The starting design was an antibody Fv set against the Rho-binding antiterminator from Flammeovirga.

Target sequence: MSENKNYKPIACATYDQYEIWAMHGTLLHFQLKNREIEAKIKTLIVEEKVEYAVLDNTEKVRLDEIVEVKEVKI

Starting design: VH: QVQLQETGGGLVQPGGSMKISCVTSGFNFNILFLSWVRQSPGKGLEWVAEIQNKFNGYTTYYAPSVKGRFTVSRDDSQNMVYLQMNNLRAEDTGIYYCAQLRRRTKAMAYWGQGTTVTVSS VL: DIVLTQTPLTLPVSPGQRATISCRASQSVLYFGINLLNWYQQKPGQPPKLLVHAANYLASGVPARFSGSGSGTDFTLTIHPVEPEDFATYYCQQSAGYPLTFGGGTKLEIK

A model of the two together, with the target as the first chain:
């Protein structure tokens, strides 16, 4: 049995910040467990009670797998 | 600068129809969920309808009091949300607000100034 | 429908005091560990303004003198200290079930 099945909702303030970034099209640096992604959040979705960010690079990332997010300065 | 602006309100007779509009600016409109909320002295604040974004299938929800009479729609190319109101009744009278719904909490974070709909003979 | 009952209907307070406004839901608004209960302030001639979402998370730009608390069916909005600009009507709203519903409002008045 994989621990990845047991989604825990992230903090409301963090979710709110992700939504704000998505609404403004902010370019972000995502730190995941084993990799990094530079992308914008295209939208947030819920599938089978799991919350995801859909990124503009086409990836779908579980919100509880994100370690850290920073704005990319231009 | 983020703005929502409702237009199209006015006086209409019972049984009549009216379409009101909400234009948004300062957002990536394609990700927004939007809601219509009305306010009247007799009923206070009443949620009316919701429309979700393209990535959520443009799903709609309606309050029981308006279901079958009202239709919410959106035009992503124009950053517009609409509310088509048919078979209007006196109890539909009120100020109609367009509001941005937050995804998780369905809190209404940004509101327009409202447009007044009066259903009267 | 989830009915929200706010008490009191009118709350007279003086600036500098603490104001406590109650919202009771007819059934639990707890959904996957999140209390789906939001608070708004409304002044005459203006739309509502979001103050608190998910029971206790302040919206951006809301002063720290506002706080929300509670779980399940019983929620409070606290203002301490009350400032002159805080005299307004306050509404709770739930999103745990459709239709989304609002409380009837609490008018905070100068004492």
């Amino acid at each position: 049995m994989s621990e990845n099945k047991n989604y825990k909702p992230i903090a409301c303030a963090t979710y709110d910040q992700y939504e704000i970034w998505a609404m403004h099209g902010t370019l972000l640096h995502f730190q995941l467990k084993n990799r990094e992604i530079e992308a914008k959040i295209k939208t947030l979705i819920v599938e089978e009670k799991v919350e995801y960010a859909v990124l503009d690079n086409t990836e779908k990332v579980r919100l509880d797998e994100i370690v850290e997010v920073k704005e990319v300065k231009i | 600068q983020v703005q929502l602006q409702e237009t199209g309100g006015g006086l209409v007779q019972p049984g009549g129809s009216m379409k009101i509009s909400c234009v948004t600016s300062g957002f990536n409109f394609n990700i927004l969920f939007l809601s219509w909320v009305r306010q009247s002295p007799g009923k206070g604040l009443e949620w009316v309808a919701e429309i979700q974004n393209k990535f959520n299938g443009y799903t709609t929800y309606y309050a029981p009091s308006v279901k079958g009479r009202f239709t919410v729609s959106r035009d992503d190319s124009q950053n517009m949300v609409y509310l088509q109101m048919n078979n209007l009744r006196a109890e539909d009278t009120g100020i109609y607000y367009c509001a941005q719904l937050r995804r998780r909490t369905k809190a209404m974070a940004y509101w327009g100034q409202g447009t007044t709909v009066t259903v009267s003979s | 429908d989830i009915v929200l009952t706010q008490t009191p209907l009118t709350l007279p307070v003086s600036p500098g005091q603490r104001a406590t406004i109650s919202c009771r839901a007819s059934q639990s608004v707890l959904y996957f560990g999140i209390n789906l209960l939001n608070w708004y302030q409304q002044k005459p001639g203006q739309p509502p303004k979001l103050l608190v979402h998910a029971a206790n998370y302040l919206a951006s730009g809301v002063p720290a003198r506002f706080s929300g608390s509670g779980s399940g069916t019983d929620f409070t909005l606290t203002i301490h200290p009350v400032e002159p600009e805080d005299f307004a009507t306050y509404y709770c709203q739930q999103s745990a079930g459709y239709p989304l519903t609002f409380g009837g409002g609490t008018k905070l008045e100068i004492k």

Every structure and binding effect described here was a computational prediction, and none was measured. Numbering runs sequentially along each chain. Antibody residues are marked heavy or light, and all others belong to the target.

The heavy chain supplied most of the interface. In CDR-H1, heavy F27, heavy N28, heavy I31 and heavy L32 gathered around M23 on a target helix, while CDR-H2 met strand residues K42 and T43. CDR-H3 presented consecutive arginines: heavy R102 paired with D16, heavy R103 lay against Y15 and L44, and heavy R104 reached I10, Y15 and E51. The light chain touched C12, D16 and K49. Each candidate was built on the incumbent, the best design so far, and compared with it.

Heavy L32→F + heavy R102→M was predicted to impair binding severely. Phenylalanine kept leucine's contact with M23, but methionine gave up the salt bridge to D16 and only grazed D16 and E19. Losing that charge pair may have been costly in this setting, although the swaps were not separated.

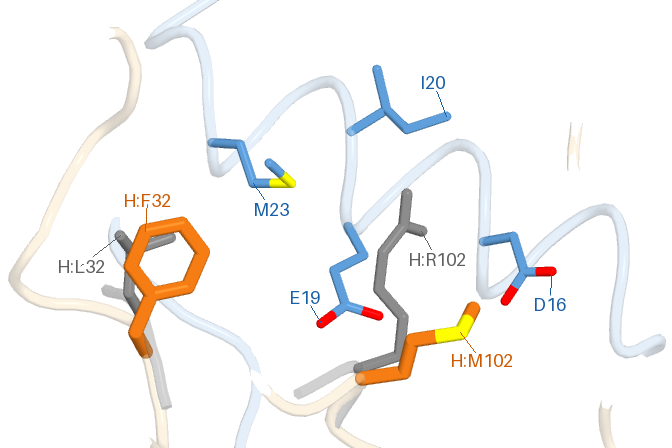
Heavy L32→F + heavy R102→M near target D16, E19 and M23, with old side chains gray, new ones orange and target residues blue. Dashes in these pictures mark polar contacts in a single prediction; the text follows the consensus of the predictions, so the two can differ.

The calculation strongly disfavored heavy F55→A + heavy R104→Y. This candidate could not be placed reliably on the target, so its contacts were unknown. Alanine removed the ring that had rested on K42 and T43, and tyrosine lacked the positive charge that had paired with E51. Either loss could have mattered.

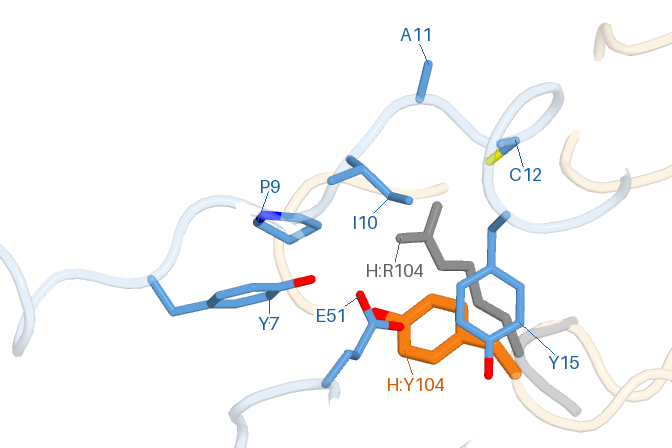
Heavy R104→Y, overlaid on the earlier design's pose, with target I10, Y15 and E51.

Heavy R103→L outperformed the starting design in silico and became the incumbent. Leucine surrendered the Y15 contact and the hydrogen bond to the L44 backbone, but kept the backbone hydrogen bond to E19 and nestled against E19 and L44. A compact nonpolar side chain apparently suited this spot. Nearby, heavy R102 lost its salt bridge to D16, which now formed a hydrogen bond with light H53.

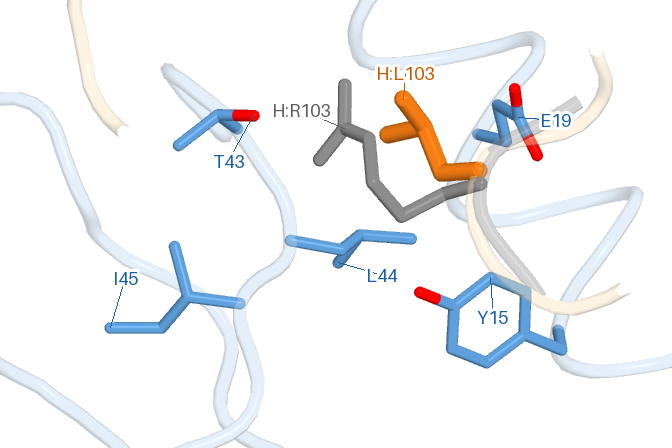
Heavy R103→L beside target Y15, E19 and L44.

Heavy N28→Q + heavy I31→W underperformed the new incumbent in silico. Glutamine lost the backbone-to-backbone hydrogen bond with M23, and tryptophan retained A22 and M23 but no longer reached T43. The larger side chains may have shifted CDR-H1 from its seat on the helix.

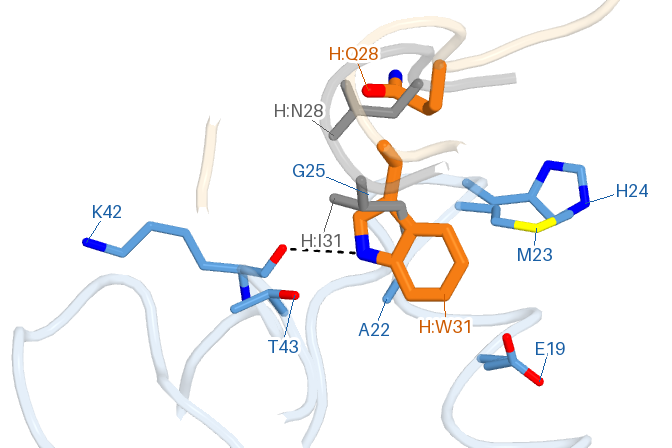
Heavy N28→Q + heavy I31→W with target A22, M23 and T43.

Heavy N28→I + heavy I31→V + heavy F55→W was predicted to improve binding, and all three swaps were carried forward. Isoleucine preserved the backbone bond to M23 and extended its packing to H24. The smaller valine retained only A22, while tryptophan covered K42 and T43 as phenylalanine had. Added nonpolar surface at heavy 28 and heavy 55 was a plausible cause, but no single swap could be credited.

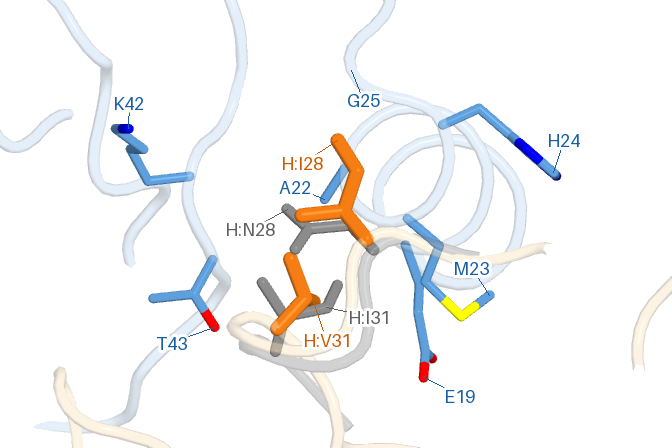
Heavy N28→I + heavy I31→V with target A22, M23, H24 and T43.

Heavy R104→M + light Y31→L fell far behind the incumbent in silico. Methionine lay against C12 and Y15 but made neither the hydrogen bond to the I10 backbone nor the salt bridge to E51. Light 31, in CDR-L1, had no stable target contact before or after, which pointed to the arginine's polar interactions as the likelier loss.

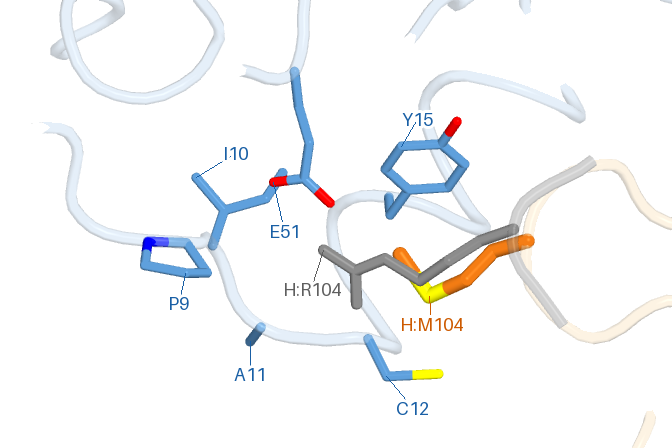
Heavy R104→M among target I10, C12, Y15 and E51.

Heavy G26→D + heavy R102→K left predicted binding essentially unchanged and was not adopted. Heavy 26 remained at the fringe of H24. Lysine formed a salt bridge with D16, where the incumbent's arginine only skimmed the helix, so restoring this charge pair brought no evident net benefit.

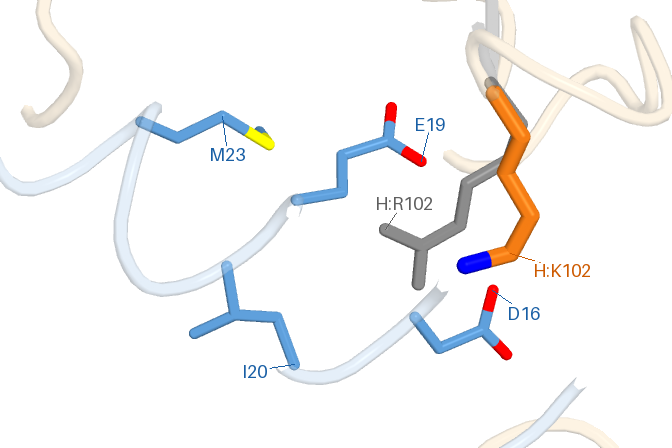
Heavy R102→K facing target D16, E19, I20 and M23.

Heavy V31→E + heavy N53→L + heavy L103→R was heavily disfavored by the calculation. Glutamate and the restored arginine both formed hydrogen bonds to T43, and the arginine also paired with E19. However, heavy 53 lost its own bond to T43, heavy W55 came away from K42 and T43, and light F32 left K49. The new polar contacts seemingly could not offset this disruption.

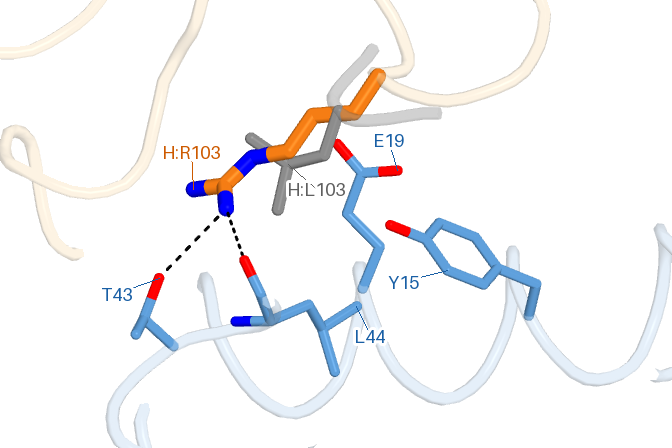
Heavy L103→R with target Y15, E19, T43 and L44.

Heavy G26→L + heavy F27→L + heavy R104→K was predicted to impair binding. Heavy 26 still only brushed H24, heavy 27 still met M23, and lysine reproduced arginine's contacts with I10, Y15 and E51 while adding C12. The contacts therefore did not explain the decline.

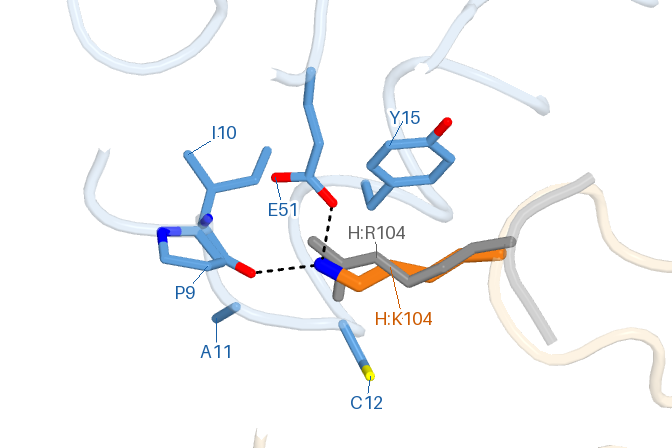
Heavy R104→K alongside target I10, C12, Y15 and E51.

With heavy F27→L + heavy R102→I, the candidate underperformed in silico. Leucine maintained the M23 contact, and isoleucine was as peripheral as the arginine it replaced. Both candidates carrying heavy F27→L had lost ground, suggesting a preference for an aromatic ring beside M23, though that swap was never tested alone.

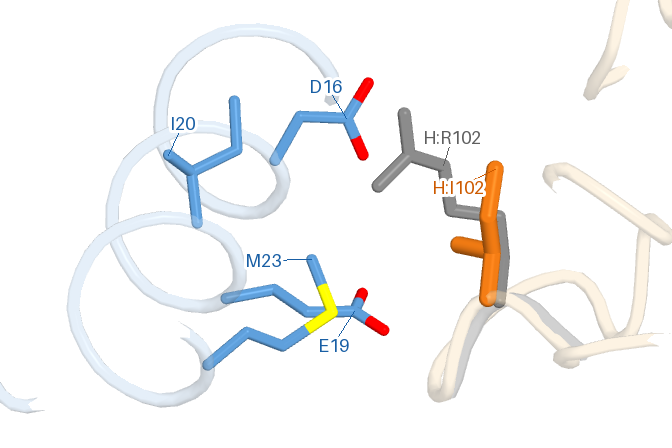
Heavy R102→I near target D16, E19, I20 and M23.

Heavy L32→E + heavy R104→Q + light F32→P was predicted to impair binding greatly. No dependable binding arrangement emerged, so any explanation rested on the old contacts. The swaps put a charge beside nonpolar M23, removed the charge facing E51, and replaced the CDR-L1 aromatic ring that had leaned on K49.

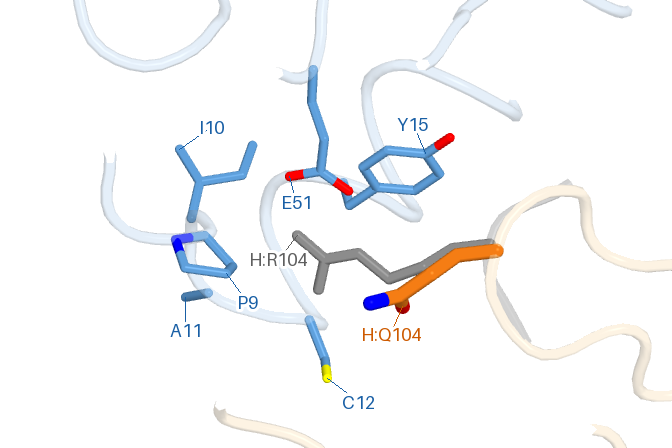
Heavy R104→Q, superimposed on the earlier design's pose, with target I10, Y15 and E51.

Heavy N53→T + heavy N56→Y came out about level in the calculation, and the incumbent stayed. Tyrosine turned a marginal CDR-H2 position into one that bonded to the L44 backbone and rested on I45. Meanwhile, threonine dropped the hydrogen bond to T43, and heavy W55 lost K42. These gains and losses may have cancelled.

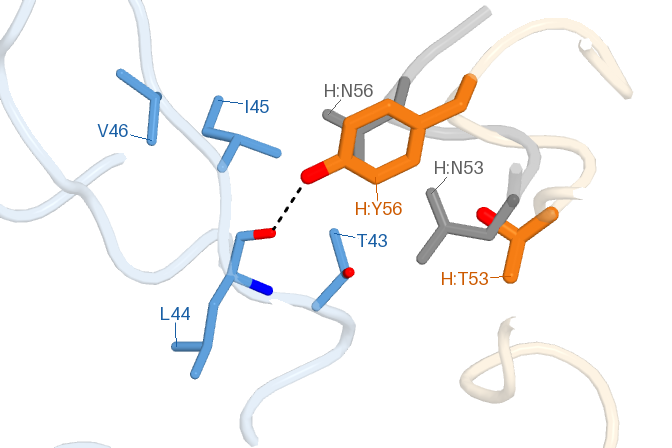
Heavy N53→T + heavy N56→Y along target T43, L44 and I45.

Heavy R102→Q + light Y57→V + light A96→L made no appreciable difference to predicted binding and was set aside. Glutamine stayed at the edge of the interface, and light 96 made no lasting contact in either form. In CDR-L2, valine met C12 where the incumbent's tyrosine had only grazed A13. These positions appeared tolerant of this combination.

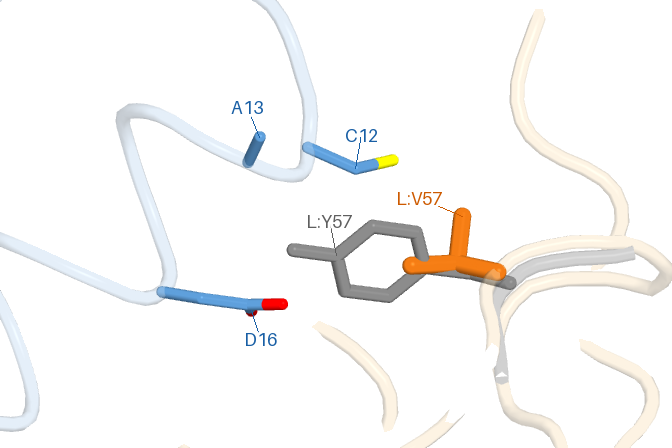
Light Y57→V next to target C12, A13 and D16.

Heavy R104→T underperformed by a wide margin in silico. Threonine touched Y15 and formed a hydrogen bond with it, but the short, neutral side chain lost both the I10 backbone bond and the E51 salt bridge. As a lone swap, it gave the clearest evidence that this arginine mattered and that contact with Y15 was not enough.

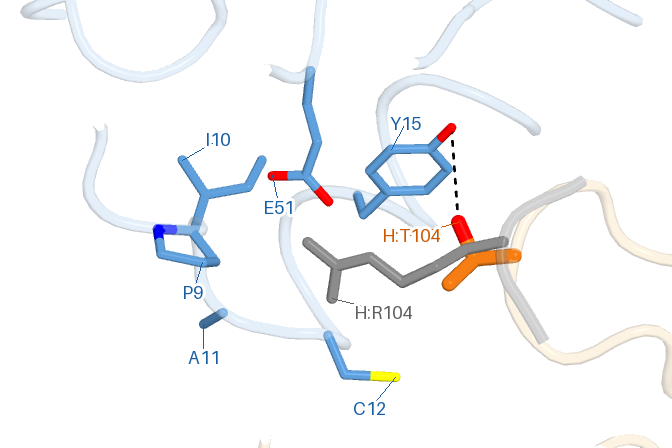
Heavy R104→T amid target I10, Y15 and E51.

Heavy I28→W + heavy W55→M + heavy R104→F was sharply disfavored by the calculation. Its placement was too uncertain for contacts to be assigned. Phenylalanine could not supply arginine's polar bonds to I10 and E51, consistent with earlier results, although extra bulk near M23 and H24 or the loss of the ring over K42 and T43 may have contributed.

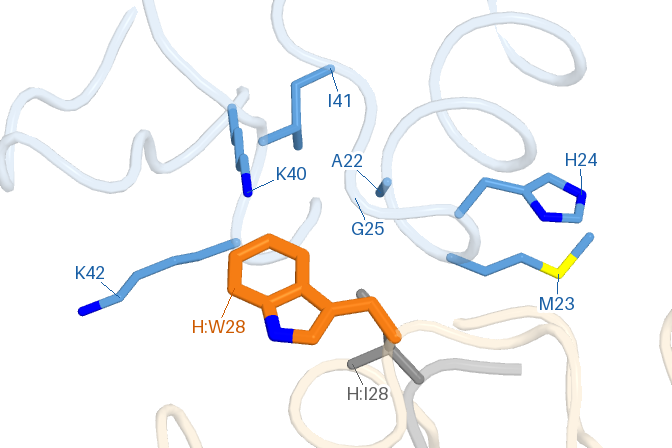
Heavy I28→W near target A22, M23, H24 and G25.

Heavy L32→F + heavy R102→M, the pair first tried on the starting design, was now predicted to improve binding and was retained. Phenylalanine again met M23, and methionine only brushed D16 and E19. Elsewhere, heavy V31 gained packing and a backbone hydrogen bond with T43, and heavy R104 gained a backbone hydrogen bond to E19. Because heavy R102 no longer had a salt bridge to lose, the swaps may have cost less here while letting neighboring residues settle closer.

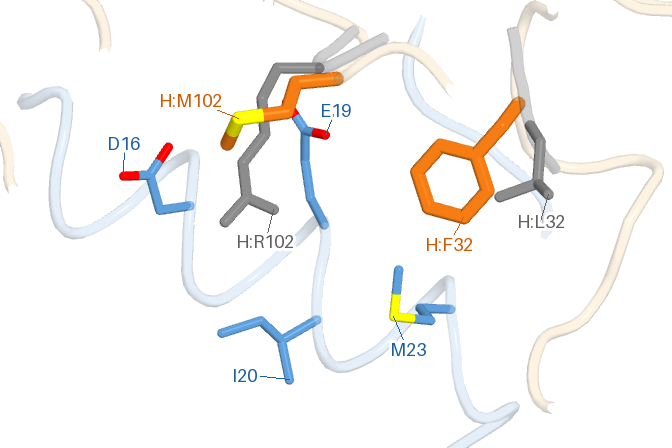
Heavy L32→F + heavy R102→M beside target D16, E19, I20 and M23.

Heavy F32→L + heavy W55→F underperformed that incumbent in silico. Leucine still touched M23, and phenylalanine kept K42 and T43 but missed V54, which tryptophan had come to reach. The newly gained backbone bonds to T43 and E19 also disappeared. The larger aromatic side chains probably helped seat the loops, though their separate roles were unresolved.

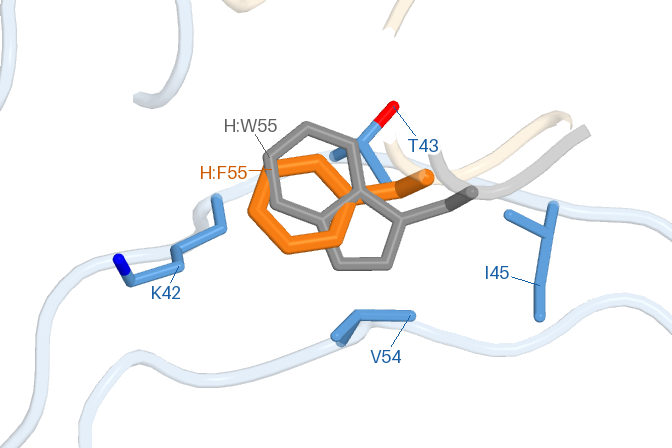
Heavy W55→F against target K42, T43, I45 and V54.

The best design overall carried heavy N28→I + heavy I31→V + heavy L32→F + heavy F55→W + heavy R102→M + heavy R103→L, with the light chain unchanged. It far outperformed the start in silico, and its interface was predicted with confidence.

Final design: VH: QVQLQETGGGLVQPGGSMKISCVTSGFIFNVFFLSWVRQSPGKGLEWVAEIQNKWNGYTTYYAPSVKGRFTVSRDDSQNMVYLQMNNLRAEDTGIYYCAQLMLRTKAMAYWGQGTTVTVSS VL: DIVLTQTPLTLPVSPGQRATISCRASQSVLYFGINLLNWYQQKPGQPPKLLVHAANYLASGVPARFSGSGSGTDFTLTIHPVEPEDFATYYCQQSAGYPLTFGGGTKLEIK

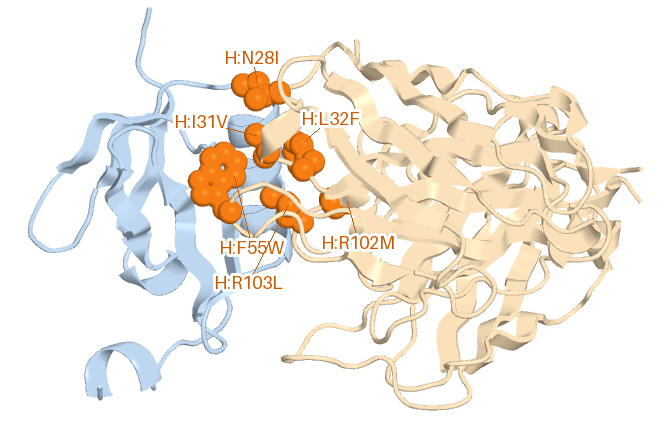
The whole final complex, with the target pale blue, the binder pale orange and side chains that differ from the start as orange spheres.

Taken together, the predictions favored a charged anchor supported by largely nonpolar packing. The anchor was arginine at heavy 104, joining the I10 backbone, Y15 and E51, with leucine preferred to arginine at heavy 103 against E19 and L44. Around A22, M23 and H24, the favored combination was phenylalanine at heavy 27 and heavy 32, isoleucine at heavy 28 with its backbone bond intact, and a small valine at heavy 31. On the strands, it was tryptophan at heavy 55 over K42, T43 and V54, with heavy N53 bonding to T43. Light F32, light H53 and light Y57 supplied flanking contacts, and heavy 102 needed no charge once the surrounding swaps were in place.

The predictions argued most clearly against a neutral residue at heavy 104. On the weaker evidence of combined swaps, they also disfavored acidic residues beside M23, tryptophan at heavy 28 or heavy 31, and removal of the aromatic rings at heavy 27 and heavy 55.